# A nanobody against a Flavobacteriia DUF433 protein

The binder covers a patch of helix and loop on a DUF433 domain-containing protein from Flavobacteriia, where aromatic and other nonpolar side chains lie among charged ones. It is a 121-residue nanobody (VHH), and residues are numbered sequentially along each chain rather than by an antibody scheme.

Target sequence: MDYKQYITLNSDRRFGKPIIIRTRITVFDVLNWLANGMTINEIIEDFPELNETQIKACLFYAADNKLNIIFKLNREINS

Starting nanobody: QVQLQESGGGLVQAGGSLRLSCAASGRTFLIKTMGWFRQAPGTEREFVAAIGTSDGITYYADSVKGRFTISIDKAKNTVYLQMNSLKPEDTAVYYCAASLVEFDIDLFNYWGQGTQVTVSS

Backbone model:
């Protein structure tokens, strides 16, 4: 899946955190909900502006960017 | 899911005080923001106050600043609204609200049934 069409870094919303495009919902919000046991269907019930594809895009974003982005950037700077 | 139950509403004389409580139940560990809205007859629901459950940062509507104080008891998953110096224009149904994200006035997804506050002149 190409998550890039669903996720943007909009500095005017949520302090530049990656968000689902056309929403105020960050990738990290979705990951937190899933990690705490919300199902995709439960998320959509609470946030009907979201769909399964967008929620899965958050997972692909995290997998591609290795959740510890700050640590990876620090290693690249220091190497 | 999250359920919200308000209490503490009632009738009070102008200049008086009331303290509203809102207890959250269900998946309360998901809640990042709790707050209060109000709606008077013939008006749109308006924001009153909110508090971040983790950082304790508070937000107030201009109309209530200096008179109302929001606080939280994290152990009880309960938010309070202390309302002082009440005016007849504060008369409204007060709704507790909760959000799964950091404070955003447009992103409150869970609502209580409301508690009536009436301020007589």

At the start, the binder's CDR3 reaches the target's R24, D29, W33, M38, D46 and F47, while CDR1 meets N36, M38 and E42. All structures and outcomes here are computed, and none has been measured. Each variant is built on and compared with the template, the best design so far.

## CDR3 and CDR1 along the target's helices

Q: What does V101L do in the binder's CDR3?

A: It is expected to leave affinity about the same. Valine rests against the target's D29 and W33, and the longer leucine also reaches F47. Elsewhere, binder R27 gains a hydrogen bond to the backbone of target G37 and binder K32 forms a salt bridge with target D29, but binder L100 loses its backbone hydrogen bond to W33. Gains and loss may cancel, and the template keeps valine.

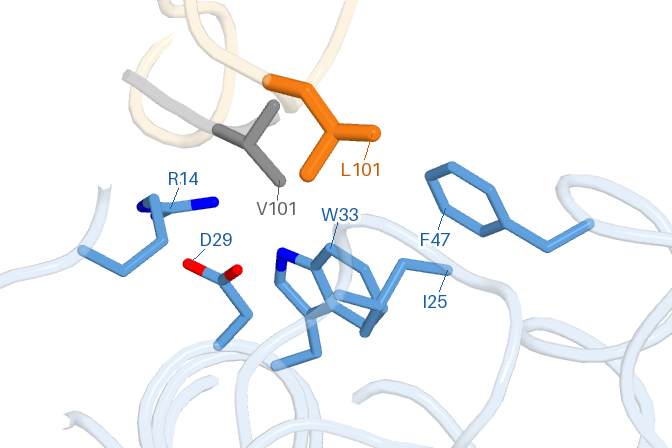
V101L with target D29, W33 and F47, showing the old side chain in gray, the new one in orange and target residues in blue. These views use one predicted model apiece and draw its polar contacts as dashes; the discussion ignores those that don't recur across predictions.

Q: What follows from Y110N, at the end of CDR3?

A: Little change in affinity is expected. Tyrosine lies against target D46 and hydrogen-bonds to it, while the smaller asparagine cannot be placed reliably. The contacts do not explain this tolerance, and tyrosine stays.

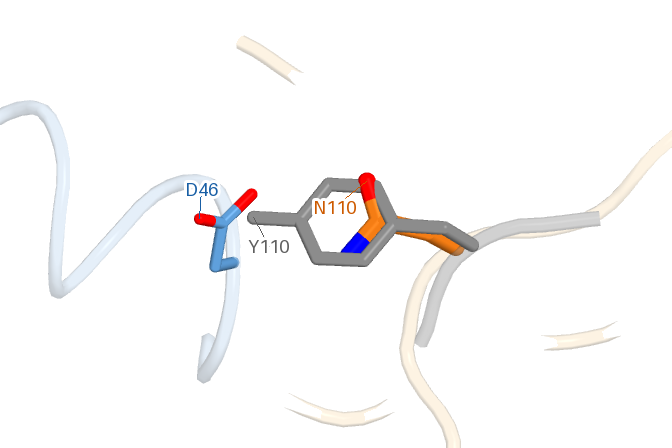
Y110N beside target D46.

Q: How does the binder fare with R27F in CDR1 and D104E in CDR3?

A: Together they are expected to reduce affinity. Both original residues form salt bridges, R27 with target E42 and D104 with target R24. Phenylalanine removes a charge, and glutamate moves one a carbon farther out. Neither has a dependable modelled position, and either could be responsible. Both are dropped.

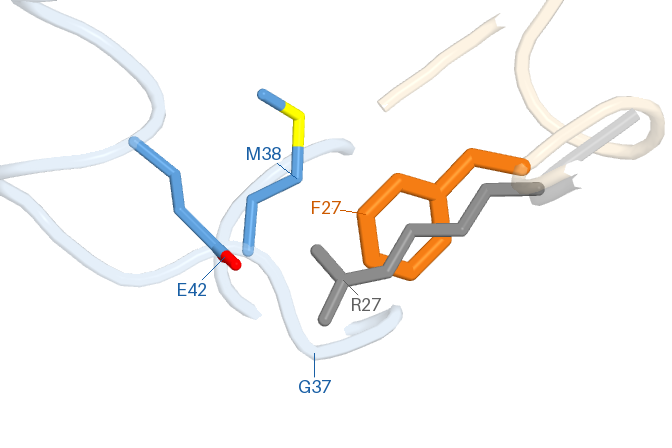
R27F near target G37, M38 and E42.

Q: What happens with V101T in CDR3?

A: This edit is expected to enhance affinity, and it enters the template. Threonine contacts target D29 and W33 just as valine does. It has nearly the same shape, with a hydroxyl in place of a methyl, which may be more comfortable beside a charged aspartate, although no new hydrogen bond appears.

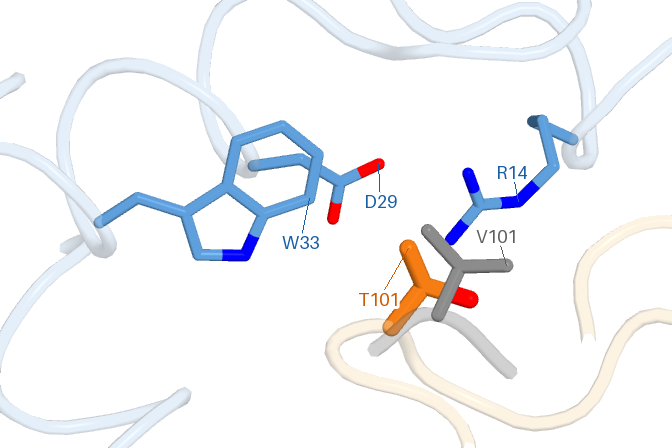
V101T among target R14, D29 and W33.

Q: What is the effect of F29M in CDR1?

A: Predicted affinity holds roughly steady. The binder's phenylalanine leans on target N36, which the flexible methionine only grazes. Binder D106 also loses its packing and salt bridge with target R24. Neither contact seems decisive, and the template keeps F29.

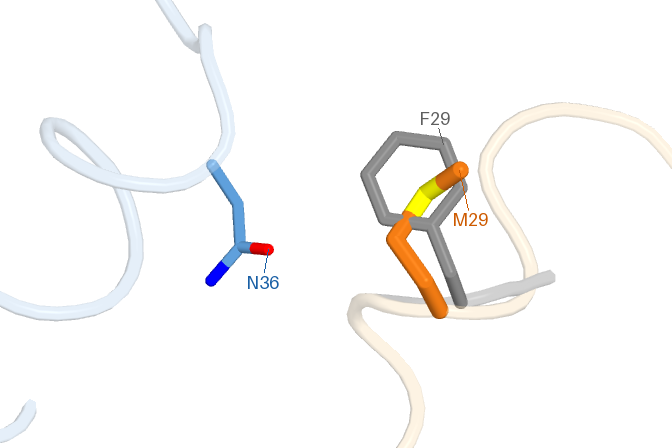
F29M beside target N36.

Q: What about L30G, one position along?

A: Reduced affinity is expected, so leucine stays. L30 makes a nonpolar contact with target M38, whereas the model leaves the glycine's position uncertain. Removing the side chain probably costs that packing and may also loosen CDR1.

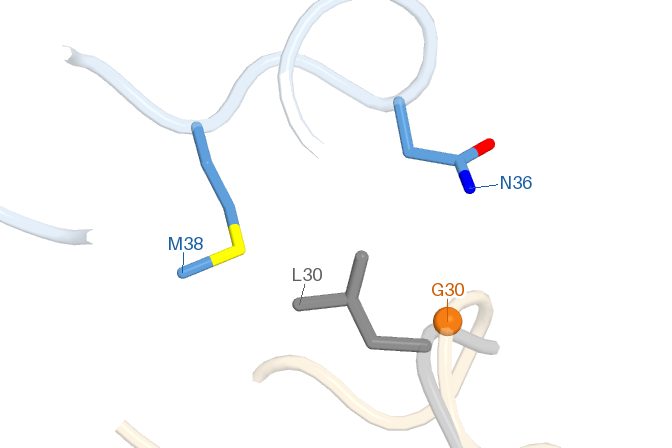
L30G near target N36 and M38.

## The target's charged loops and the area around N32 and N36

Q: What comes of pairing K32I in CDR1 with N109F in CDR3?

A: The pair is expected to reduce affinity and is not kept. Binder K32 brushes target N32, while N109 hydrogen-bonds to the backbone of target D46 and rests on F47. Neither replacement is placed with confidence. Both put hydrophobic side chains in partly polar surroundings, but their effects cannot be separated.

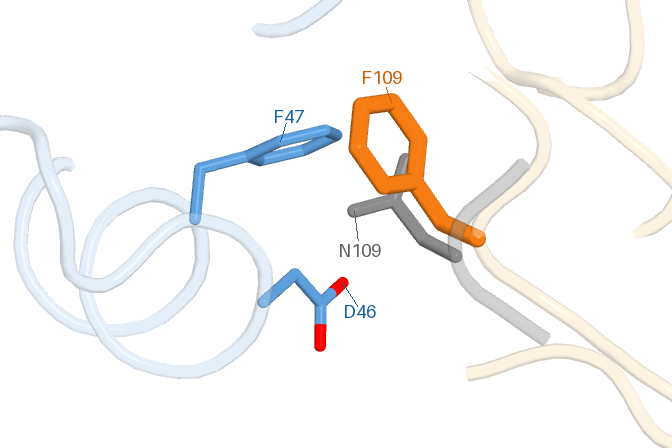
N109F near target D46 and F47.

Q: How do E102D and L107F behave together in CDR3?

A: Affinity is expected to fall. In the template, E102 forms a salt bridge with target K17, and L107 lies against target R14 and R24. The variant shortens the acid and swaps the leucine for a rigid ring, and the model settles on a position for neither. This comparison cannot assign the loss to one edit, and the template is unchanged.

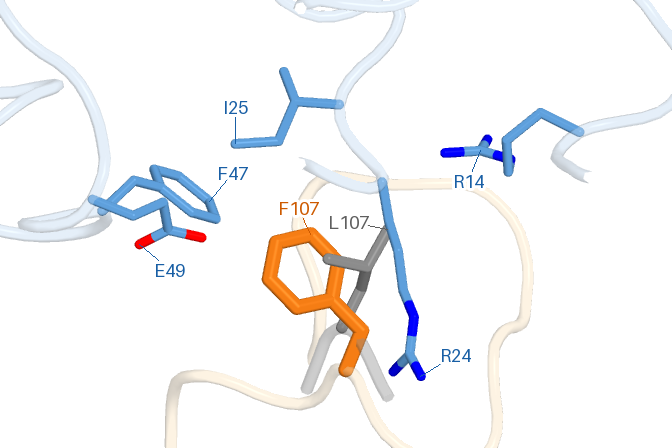
L107F among target R14, R24, I25, F47 and E49.

Q: What does F29I do in CDR1?

A: It should make little difference to predicted affinity. Like methionine, isoleucine only skims target N36, where phenylalanine sits more closely. The ring appears dispensable, though it remains in the template.

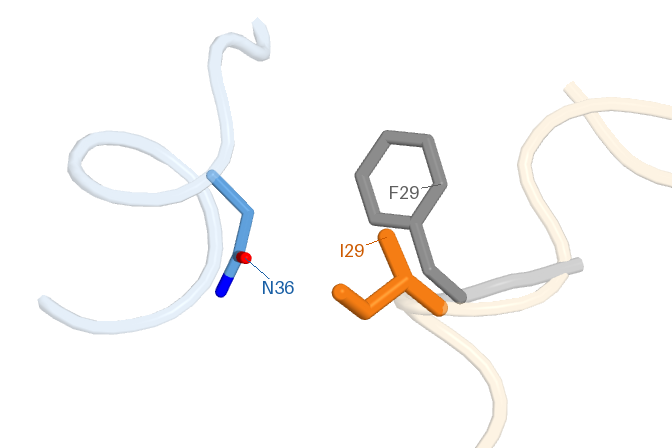
F29I beside target N36.

Q: What is the result of N109R in CDR3?

A: Enhanced affinity is expected, and arginine is carried forward. It keeps the asparagine's contact with target F47 and forms a salt bridge with E49, while the hydrogen bond to the backbone of D46 is not seen in this variant. Arginine plausibly fits because its long stem can lie on the ring while its charged tip reaches the acid.

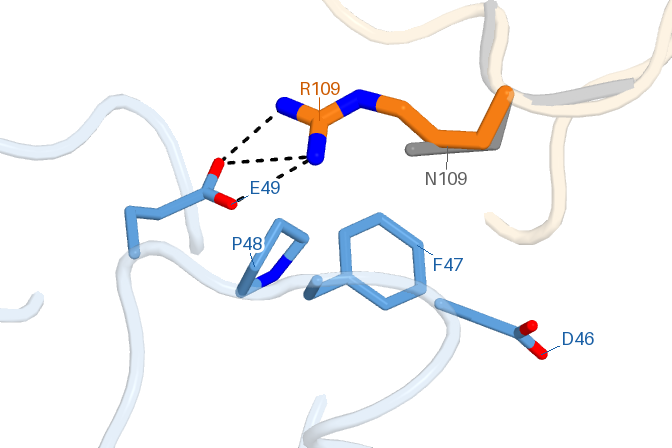
R109 replacing asparagine in the edit N109R, with target D46, F47, P48 and E49.

Q: How does K32T fare in CDR1?

A: It is expected to reduce affinity, so lysine is retained. Lysine makes only a glancing contact with target N32, and the short, neutral threonine has no consistent partner. So light a contact hardly explains the result, but the positive charge may matter near target D29.

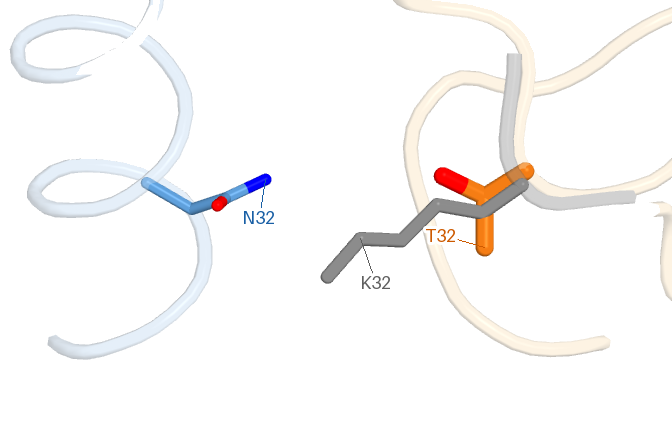
K32T near target N32.

Q: What changes with D106S in CDR3?

A: Expected affinity is essentially unchanged. Aspartate sits against target R24 and forms a salt bridge with it, while serine is scarcely in contact. As with F29M, this bridge seems expendable, perhaps because binder D104 can also pair with R24. The template keeps D106.

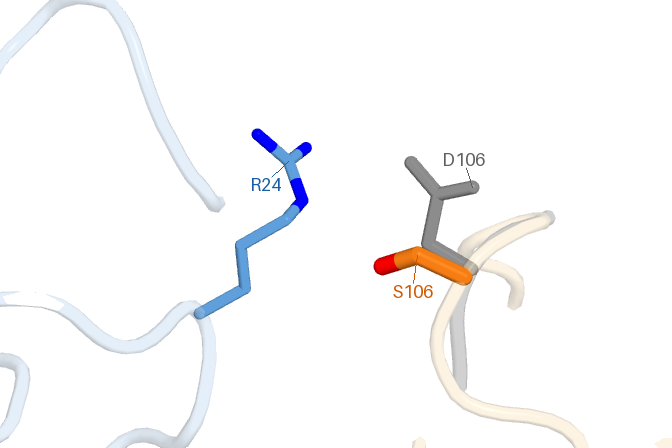
D106S beside target R24.

Q: And L107I, at the next position?

A: A large reduction in affinity is expected, and the edit is discarded. Leucine contacts both R14 and R24 of the target, but isoleucine contacts only R24. The two are the same size, so shape is the likely cause: isoleucine branches closer to the backbone and may fit poorly against the arginines' nonpolar stems.

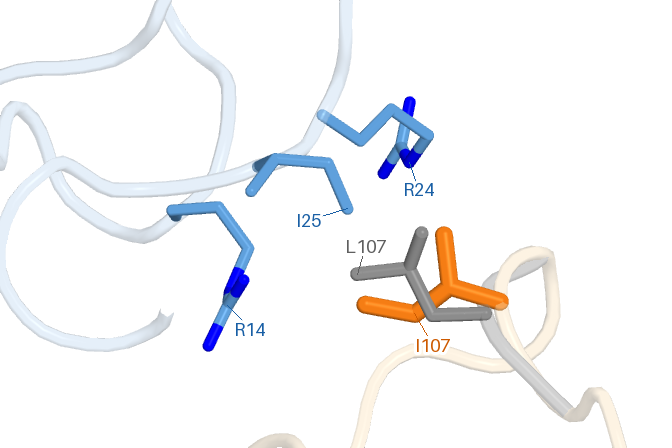
L107I with target R14, R24 and I25.

Q: What does K32R bring to CDR1?

A: No clear shift in affinity is expected. Arginine turns the lysine's light touch on target N32 into a hydrogen bond, without evident benefit. Set beside the threonine and isoleucine variants, this suggests that a long, positive side chain matters more than that bond. Lysine stays.

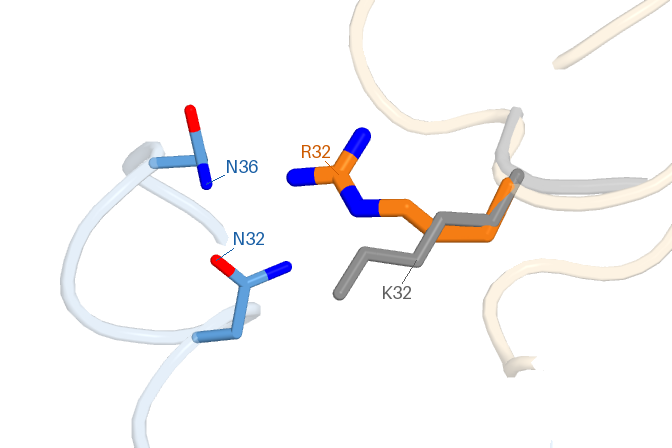
K32R near target N32 and N36.

## CDR3 from W33 to the basic patch

Q: What happens when T101V restores the starting residue?

A: The reversal is expected to reduce affinity, so threonine remains. Valine keeps the contacts with target D29 and W33 and even adds one with R14. As with leucine earlier, an extra nonpolar contact brings no gain, which supports the inference that this spot prefers some polarity.

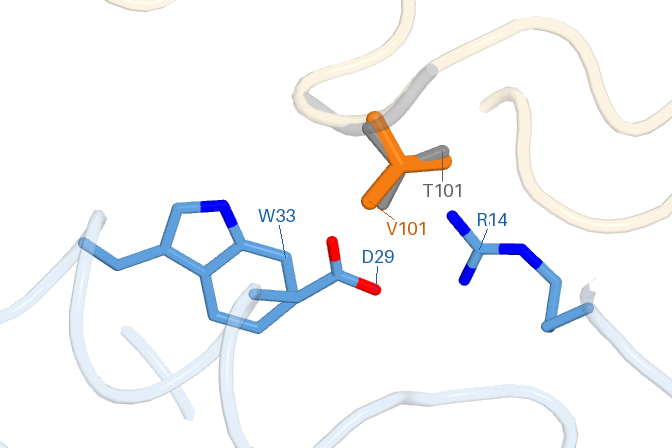
T101V among target R14, D29 and W33.

Q: What is the effect of L100Q in CDR3?

A: Lower affinity is predicted, and leucine is kept. L100 nestles among target W33, M38 and F47, with a backbone hydrogen bond to W33. Glutamine keeps the W33 and F47 interactions and adds a hydrogen bond to D46, but loses M38. Binder L30 also loses contact with target N36. The new bond apparently does not make up for putting a polar amide in a hydrophobic cluster.

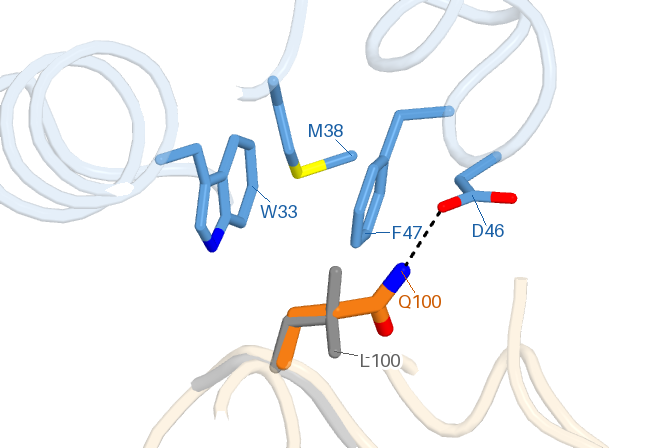
L100Q with target W33, M38, D46 and F47.

Q: How does L107W fare in CDR3?

A: It is expected to reduce affinity sharply and is not adopted. Where leucine fits against target R14 and R24, the much larger tryptophan has no reliable placement. Together with the isoleucine and phenylalanine variants, this suggests a site particular about shape as well as size.

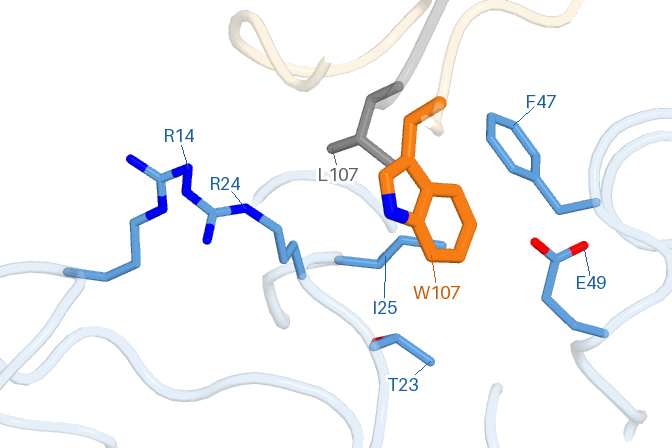
L107W among target R14, T23, R24, I25, F47 and E49.

Q: What do S99A and E102D do together in CDR3?

A: They are expected to enhance affinity, and both join the template. Neither serine nor alanine at 99 contacts the target consistently, and aspartate at 102 keeps the glutamate's salt bridge with target K17. The contacts therefore do not explain the gain, and neither edit can be credited alone. E102D also appears in the unfavorable pair with L107F, so its partner or the template seems to matter.

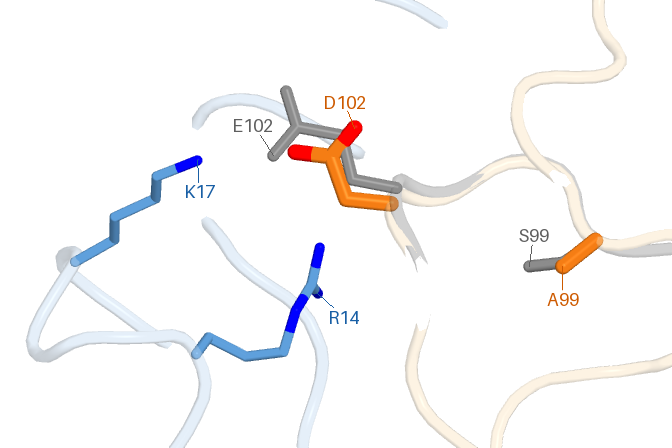
E102D and S99A, with target R14 and K17.

## The whole interface

The best design carries S99A, T101 from V101T, E102D and N109R. Its predicted affinity is far higher than that of the starting nanobody, and its modelled interface is moderately confident.

Final nanobody: QVQLQESGGGLVQAGGSLRLSCAASGRTFLIKTMGWFRQAPGTEREFVAAIGTSDGITYYADSVKGRFTISIDKAKNTVYLQMNSLKPEDTAVYYCAAALTDFDIDLFRYWGQGTQVTVSS

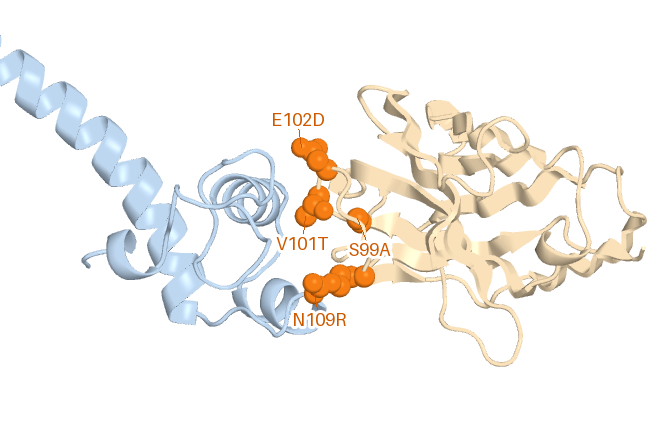
The final complex, with the target in pale blue, the binder in pale orange and side chains that differ from the start as orange spheres.

The predictions favor a nonpolar core made of binder L100 against target W33, M38 and F47, L30 against M38, and L107 against R14 and R24. Beside it, they favor a small, polar threonine at binder 101, next to target D29 and W33.

Around this core, the models favor complementary charges. Binder R109 pairs with target E49 while resting on F47, and in the final design it also hydrogen-bonds to the backbone of D46. A long, positive residue suits binder position 32. Binder R27 pairs with target E42, D102 with K17 and D104 with R24, although these three are edited only in pairs, as is position 99. Binder positions 29, 106 and 110 tolerate the replacements tried.

The predictions argue most strongly against replacing L107 with a differently branched or much bulkier residue. They also disfavor glutamine at 100, glycine at 30 and a short, neutral residue at 32. An added contact or hydrogen bond is not enough by itself to raise predicted affinity against this target.